# Fitting a nanobody to a Tim44 domain

The starting design is a nanobody that lies across the β-strands of its target, a Tim44 domain-containing protein from Paraburkholderia.

Target sequence: APSQPLGLDQAELVTSAKTMFMRLQRAWDANEQGDLFELTTPEMFAQLKRDLEGRGSQPSRTEVPQLDAEVLGVESTADETFVSVRFYGQMREDDAPTAQPFQEVWNIVRSAHTGDTWRLAGIQQLDR

Starting nanobody: DVQLVESGGGLVQPGGSLRLSCAASGDTSRILIMGWYRQAPGKQRELVATITSGGSTDYADSVKGRFTISRDNAKNTVYLQMNSLRPEDTAVYYCNALKLKGYHLFEDYWGQGTLVTVSS

The two are predicted to dock like this:
Amino acid sequence: APSQPLGLDQAELVTSAKTMFMRLQRAWDANEQGDLFELTTPEMFAQLKRDLEGRGSQPSRTEVPQLDAEVLGVESTADETFVSVRFYGQMREDDAPTAQPFQEVWNIVRSAHTGDTWRLAGIQQLDR
Amino acid sequence: DVQLVESGGGLVQPGGSLRLSCAASGDTSRILIMGWYRQAPGKQRELVATITSGGSTDYADSVKGRFTISRDNAKNTVYLQMNSLRPEDTAVYYCNALKLKGYHLFEDYWGQGTLVTVSS
């Protein structure tokens, strides 16, 4: 089973994860590849770059009127900390007339060797 | 890597109850979400209920108030208590687990399904 930090660390993780979510969403919307590179692991960046090529060069617009997060697991190796986070809430994309419920799970990683910044390592949208 | 085995299905009259079980075995580390889906003849598979590793639950509107998902961590087993069953609940019920593999890979695992028939 995944280990979890003490309860005080969960509040910090949730806050960091929500900040990262919004930063990454903003970078994605604006097609800011430098920011995307900084916010993601190399493997994740490669996937996002392919997705951006499919979208074309037009910016997108995402509003997130409600964003909540639940930590699902925390694991540490000698060099890295991995956190799995479920994000959920309400999201409105582009021309959509109303916000819709959404859920996704992110795996994020922080390394002491890279200055303890969080990077997105994997993402799974939850269907239905 | 992970095997999911459902049990508890059967024939029940309308208004009756059943309890489904899903036992997980193999490498059950890093399972993040487990849930139940169902597929009626001629229809697409639909979500019924989920439970996260943190204990949060979610339900399809059609089953809220009648079904309860729960888990027993000691047995690596997830349950679906189904009360006030209706003919439209007739379906094959599948257990699902979402597991994190490696840094970035999420994988779904599915059981073989257990049939629930609600009929007079």

Numbering runs sequentially along each chain, with no antibody scheme. In CDR1, Arg30 forms a salt bridge with target Glu75, while Leu32 and Ile33 rest on target Leu72. In CDR2, Thr52 and Ser56 hydrogen-bond to target Glu70. In CDR3, Tyr103 meets target Phe82, and Phe106 spans two strands.

All structures and binding effects here are computed, not measured. Each candidate is built from, and compared with, the best design so far, called the reference.

## 1. G55H and F106R

Are G55H and F106R favourable for binding? They are predicted to be strongly unfavourable, and no reliable pose emerges. Binder Gly55 only grazes target Glu70, but Phe106 covers target Val105 to Asn107 and Gly122 to Gln124. A charged arginine probably replaces that ring poorly, though either mutation could be responsible.

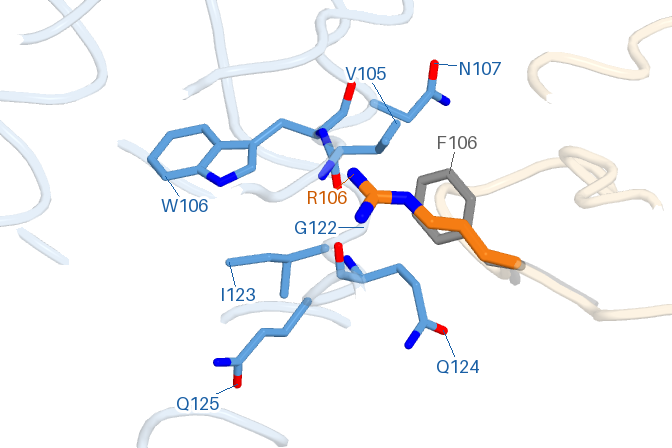
F106R laid onto the reference pose near target Val105 and Gln124, with the old side chain gray, the new orange and target residues blue. These views use one predicted model apiece and draw its polar contacts as dashes; the description keeps to bonds found in a majority of the models.

## 2. R30G and L98H

Do R30G and L98H compromise recognition of the target? Yes, predicted recognition suffers badly, leaving no dependable pose. Glycine cannot keep the salt bridge to target Glu75, and histidine brings polarity where leucine rests on target Gln124. Their effects cannot be separated.

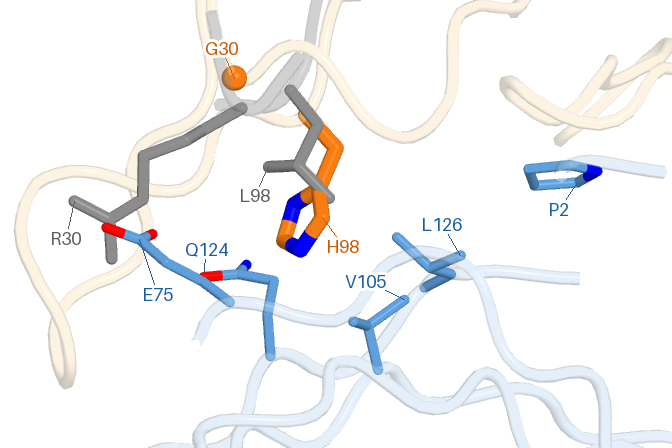
R30G and L98H with target Glu75, Val105 and Gln124.

## 3. R30S and S56R

Do R30S and S56R disrupt association with the target? Yes, severely in the prediction, and the nanobody cannot be placed with confidence. Serine gives up the bridge to target Glu75, while a long arginine replaces the hydroxyl bonded to target Glu70 and may be repelled by target Arg86.

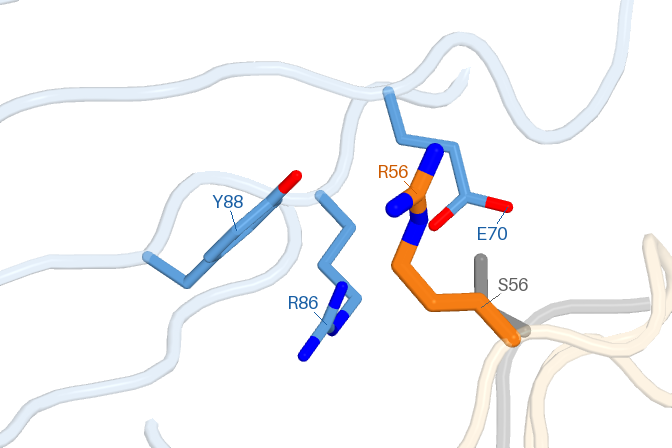
S56R beside target Glu70, Arg86 and Tyr88.

## 4. F106G

Is F106G favourable on its own? It is computed to be highly unfavourable, with no trustworthy pose. Glycine removes the ring lying over target Val105, Ile123 and their neighbours, which suggests that this packing anchors the interface.

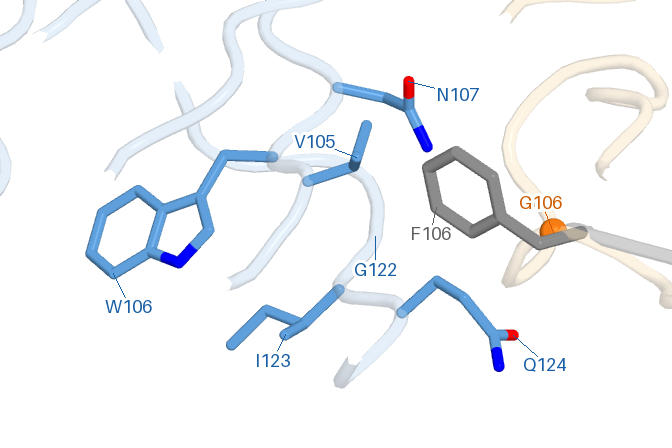
F106G over target Val105, Asn107, Ile123 and Gln124.

## 5. S29D and S56D

Do S29D and S56D compromise recognition? Yes, predicted recognition declines. Binder position 29 has no lasting target contact before or after. Asp56 gains a salt bridge with target Arg86 but trades the hydrogen bond to target Glu70 for a close approach of two negative charges, the likely cost.

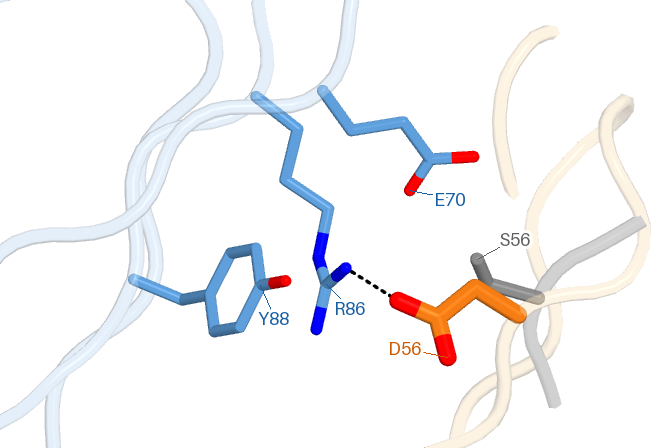
S56D with target Glu70 and Arg86.

## 6. Y103I

Does Y103I disrupt association? Yes, the modelled association weakens. Isoleucine keeps the contact with target Phe82 and the backbone hydrogen bond to target Asn107. It also reaches target Ala121, and binder His104 meets target Thr41. These contacts do not explain the decline, though a flat ring may suit Phe82 better.

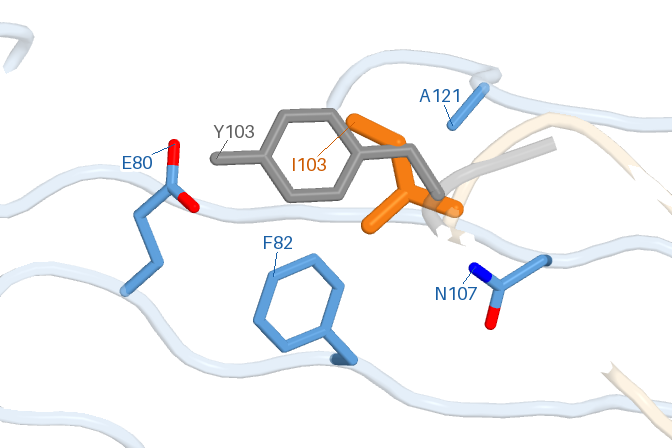
Y103I near target Phe82, Asn107 and Ala121.

## 7. T52I and S56N

Do T52I and S56N help or hinder binding? They are expected to hinder it greatly, and the pose becomes uncertain. Both original side chains offer hydroxyls to target Glu70. Isoleucine cannot make that hydrogen bond, and asparagine may have an unsuitable reach.

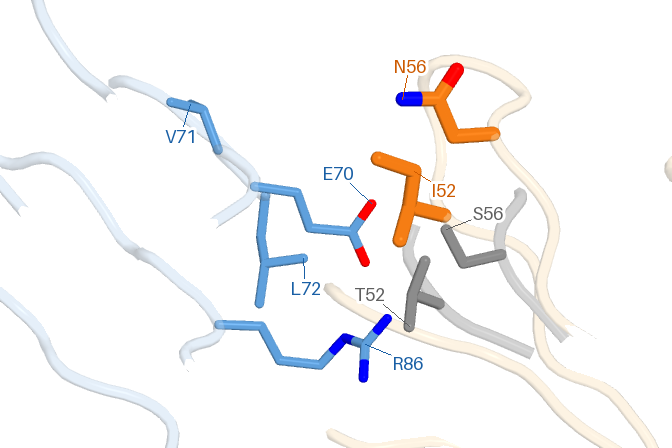
T52I and S56N near target Glu70, Leu72 and Arg86.

## 8. Y103L and F106Y

Do Y103L and F106Y compromise recognition? Yes, predicted recognition falls sharply. The nanobody sits differently: Leu103 leaves target Phe82 for Leu24, Gln25, Trp28 and Leu48, while Tyr106 abandons the phenylalanine's patch to hydrogen-bond with target Gln125. New contacts in a different pose need not make up for the old ones.

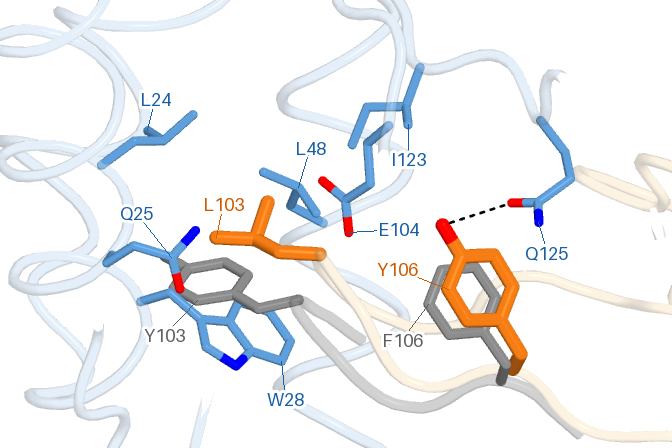
Y103L and F106Y, with the old binder laid onto the new pose, near target Leu24, Trp28 and Gln125.

## 9. Y103R and F106Y

Do Y103R and F106Y disrupt association? Yes, computed association is much poorer. Arg103 keeps tyrosine's contacts and adds a salt bridge to target Glu80. Tyr106 hydrogen-bonds to the backbone of target Asn107 but no longer packs against that residue or target Trp106. These shifts do not readily explain so large a loss.

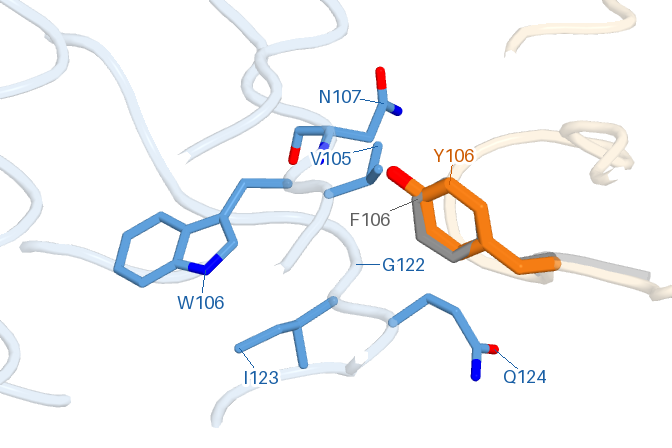
F106Y among target Val105, Trp106, Asn107 and Gln124.

## 10. S53N

Is S53N favourable for binding? Yes, it is predicted to be favourable, and this candidate replaces the starting design as the reference. Asparagine keeps serine's hydrogen bond to the backbone of target Leu72. Elsewhere, binder Leu47 meets target Asp127, and binder Thr50 and Asp58 hydrogen-bond to target Gln103, so the benefit may come from subtle reseating.

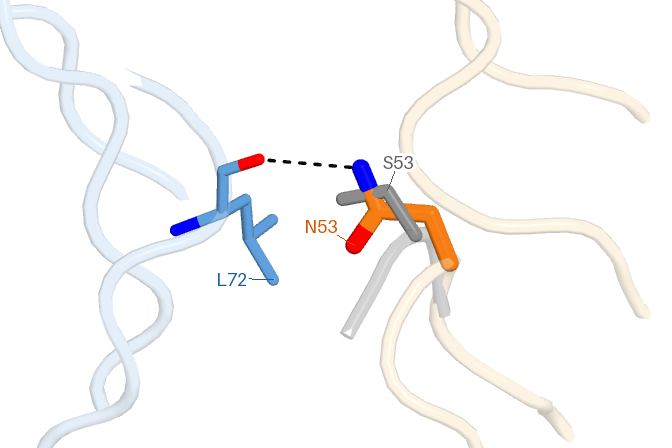
S53N beside target Leu72.

## 11. L100E and F106Y

Do L100E and F106Y compromise recognition? Yes, heavily by prediction, with no reliable pose. Leu100 only brushes target Glu75, Ser84 and Asn107, but a glutamate there could repel Glu75. Tyrosine adds a hydroxyl that the patch around target Val105 may not accommodate.

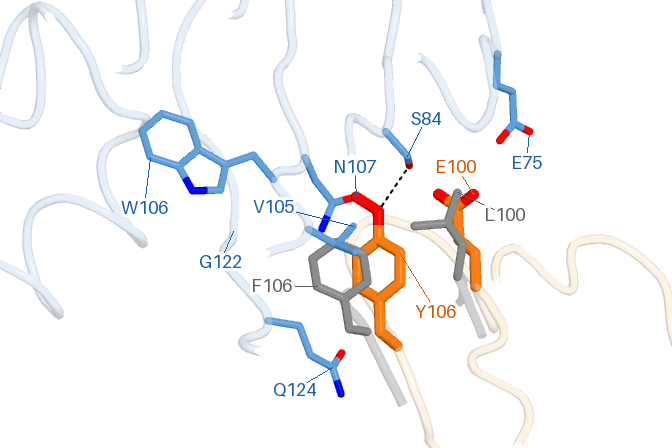
L100E and F106Y with target Glu75, Val105 and Asn107.

## 12. G102N and D108N

Do G102N and D108N disrupt association? No, predicted association improves, and both join S53N in the reference. Asn102 grazes target Asn107, where glycine has no lasting contact. Asn108 turns a faint touch on target Gln124 into a hydrogen bond, perhaps because an amide can donate as well as accept. Binder Tyr103 also gains a hydrogen bond to target Glu75. Neither mutation can take sole credit.

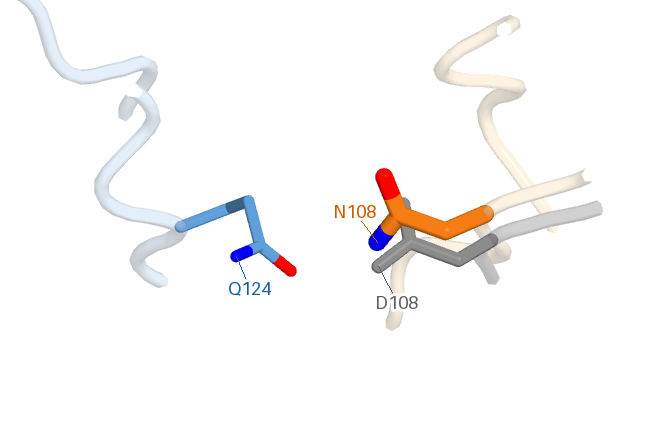
D108N beside target Gln124.

## 13. N108L

Is N108L favourable for binding? It is modelled as unfavourable. Leucine touches target Gln124 but cannot hydrogen-bond to it, suggesting that the polar link matters. Binder Leu47 also loses target Asp127, and binder Asp58 loses both a salt bridge with target Arg86 and its contact with target Gln103.

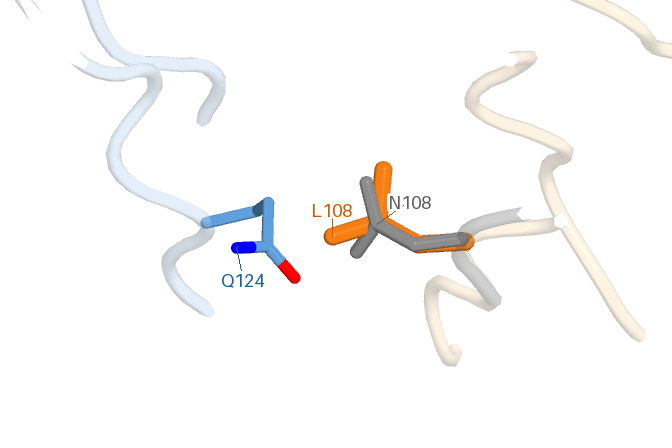
N108L beside target Gln124.

## 14. H104Y

Does H104Y compromise recognition? No, predicted recognition is about the same, so the reference stays. Tyr104 keeps histidine's contact with target Ala121, adding packing on target Phe82 and a backbone hydrogen bond to target Asn107. Binder Tyr103, however, loses its bonds to target Glu75 and Asn107, so the changes appear to cancel.

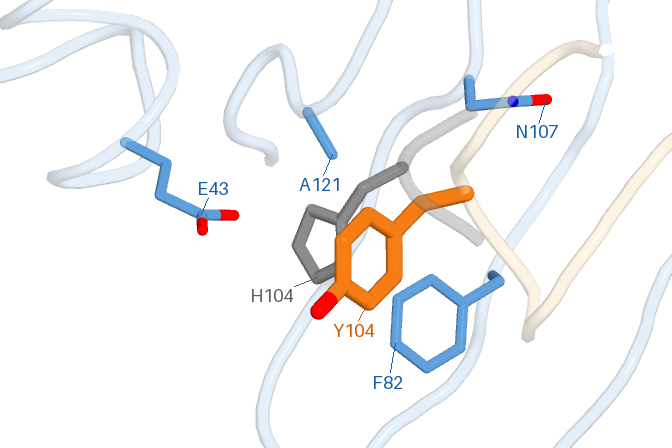
H104Y near target Phe82, Asn107 and Ala121.

## 15. T50E and T52I

Do T50E and T52I disrupt association? Yes, it is expected to weaken. Glu50 swaps a hydrogen bond with target Gln103 for a salt bridge with target Arg86, while binder Asp58 loses its own bridge there. Binder positions 52 and 56 both stop hydrogen-bonding to target Glu70. Added packing by binder Ile33 and Leu100 apparently does not compensate.

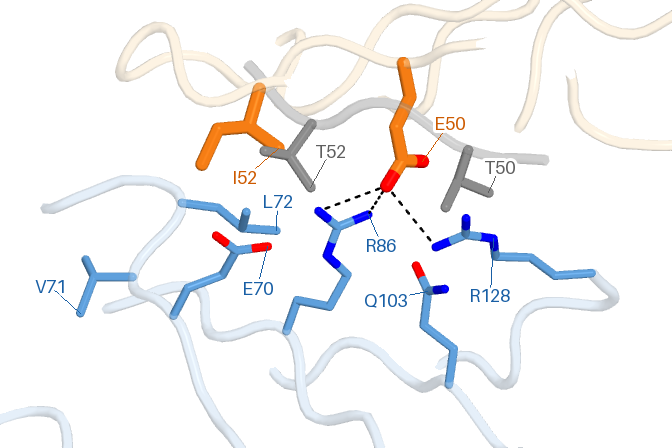
T50E and T52I with target Glu70, Arg86 and Gln103.

## 16. F106P

Does F106P help or hinder binding? It is predicted to hinder it severely. Proline retains contact with target Asn107 but loses Val105, Ile123 and Gln124. Its rigid backbone may also reshape the loop, since binder Tyr103 loses both hydrogen bonds.

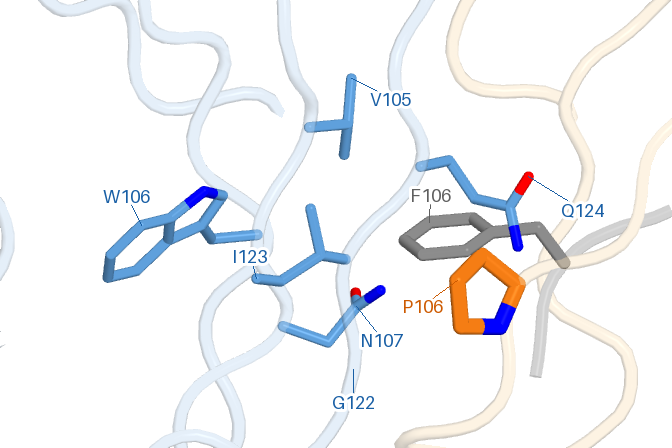
F106P over target Val105, Asn107, Ile123 and Gln124.

## 17. S56T and F106L

Do S56T and F106L compromise recognition? No, computed recognition is essentially unaffected, and neither is carried forward. Threonine preserves the bond to target Glu70, and leucine still covers target Val105, Asn107 and Ile123, though not Gln124. Binder Tyr103 loses its bond to target Glu75, while binder His104 gains contacts with target Phe82 and Asn107. Hydrophobic bulk at binder position 106 seems to matter more than aromaticity.

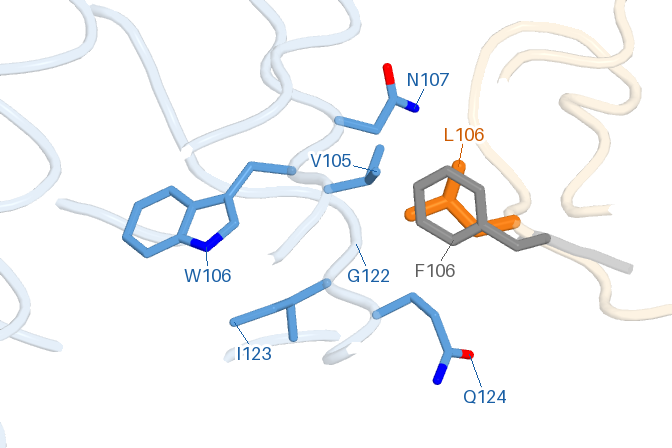
F106L over target Val105, Asn107 and Ile123.

## What this target wants

The best design is candidate 12, carrying S53N, G102N and D108N. It is predicted to bind far better than the start, with a confidently modelled interface.

Final nanobody: DVQLVESGGGLVQPGGSLRLSCAASGDTSRILIMGWYRQAPGKQRELVATITNGGSTDYADSVKGRFTISRDNAKNTVYLQMNSLRPEDTAVYYCNALKLKNYHLFENYWGQGTLVTVSS

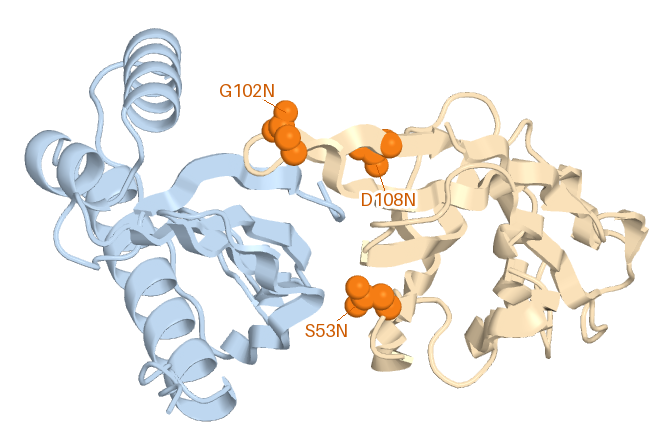
The final complex, with the target pale blue, the binder pale orange and the mutated side chains as orange spheres.

In CDR3, the predictions favour a bulky nonpolar side chain at position 106 over target Val105 and Ile123, tyrosine at 103 against target Phe82 and Glu75, and an amide at 108 facing target Gln124. In CDR2, they favour small hydroxyl residues at 52 and 56 for target Glu70, and asparagine at 53. Binder Arg30, paired with target Glu75, looks worth keeping, although it is only ever replaced alongside another mutation.

The predictions argue against glycine or proline at binder position 106, and every pair that puts tyrosine or arginine there also fares badly. They suggest avoiding acidic residues near target Glu70 and Glu75, and not giving up established hydrogen bonds for a new salt bridge.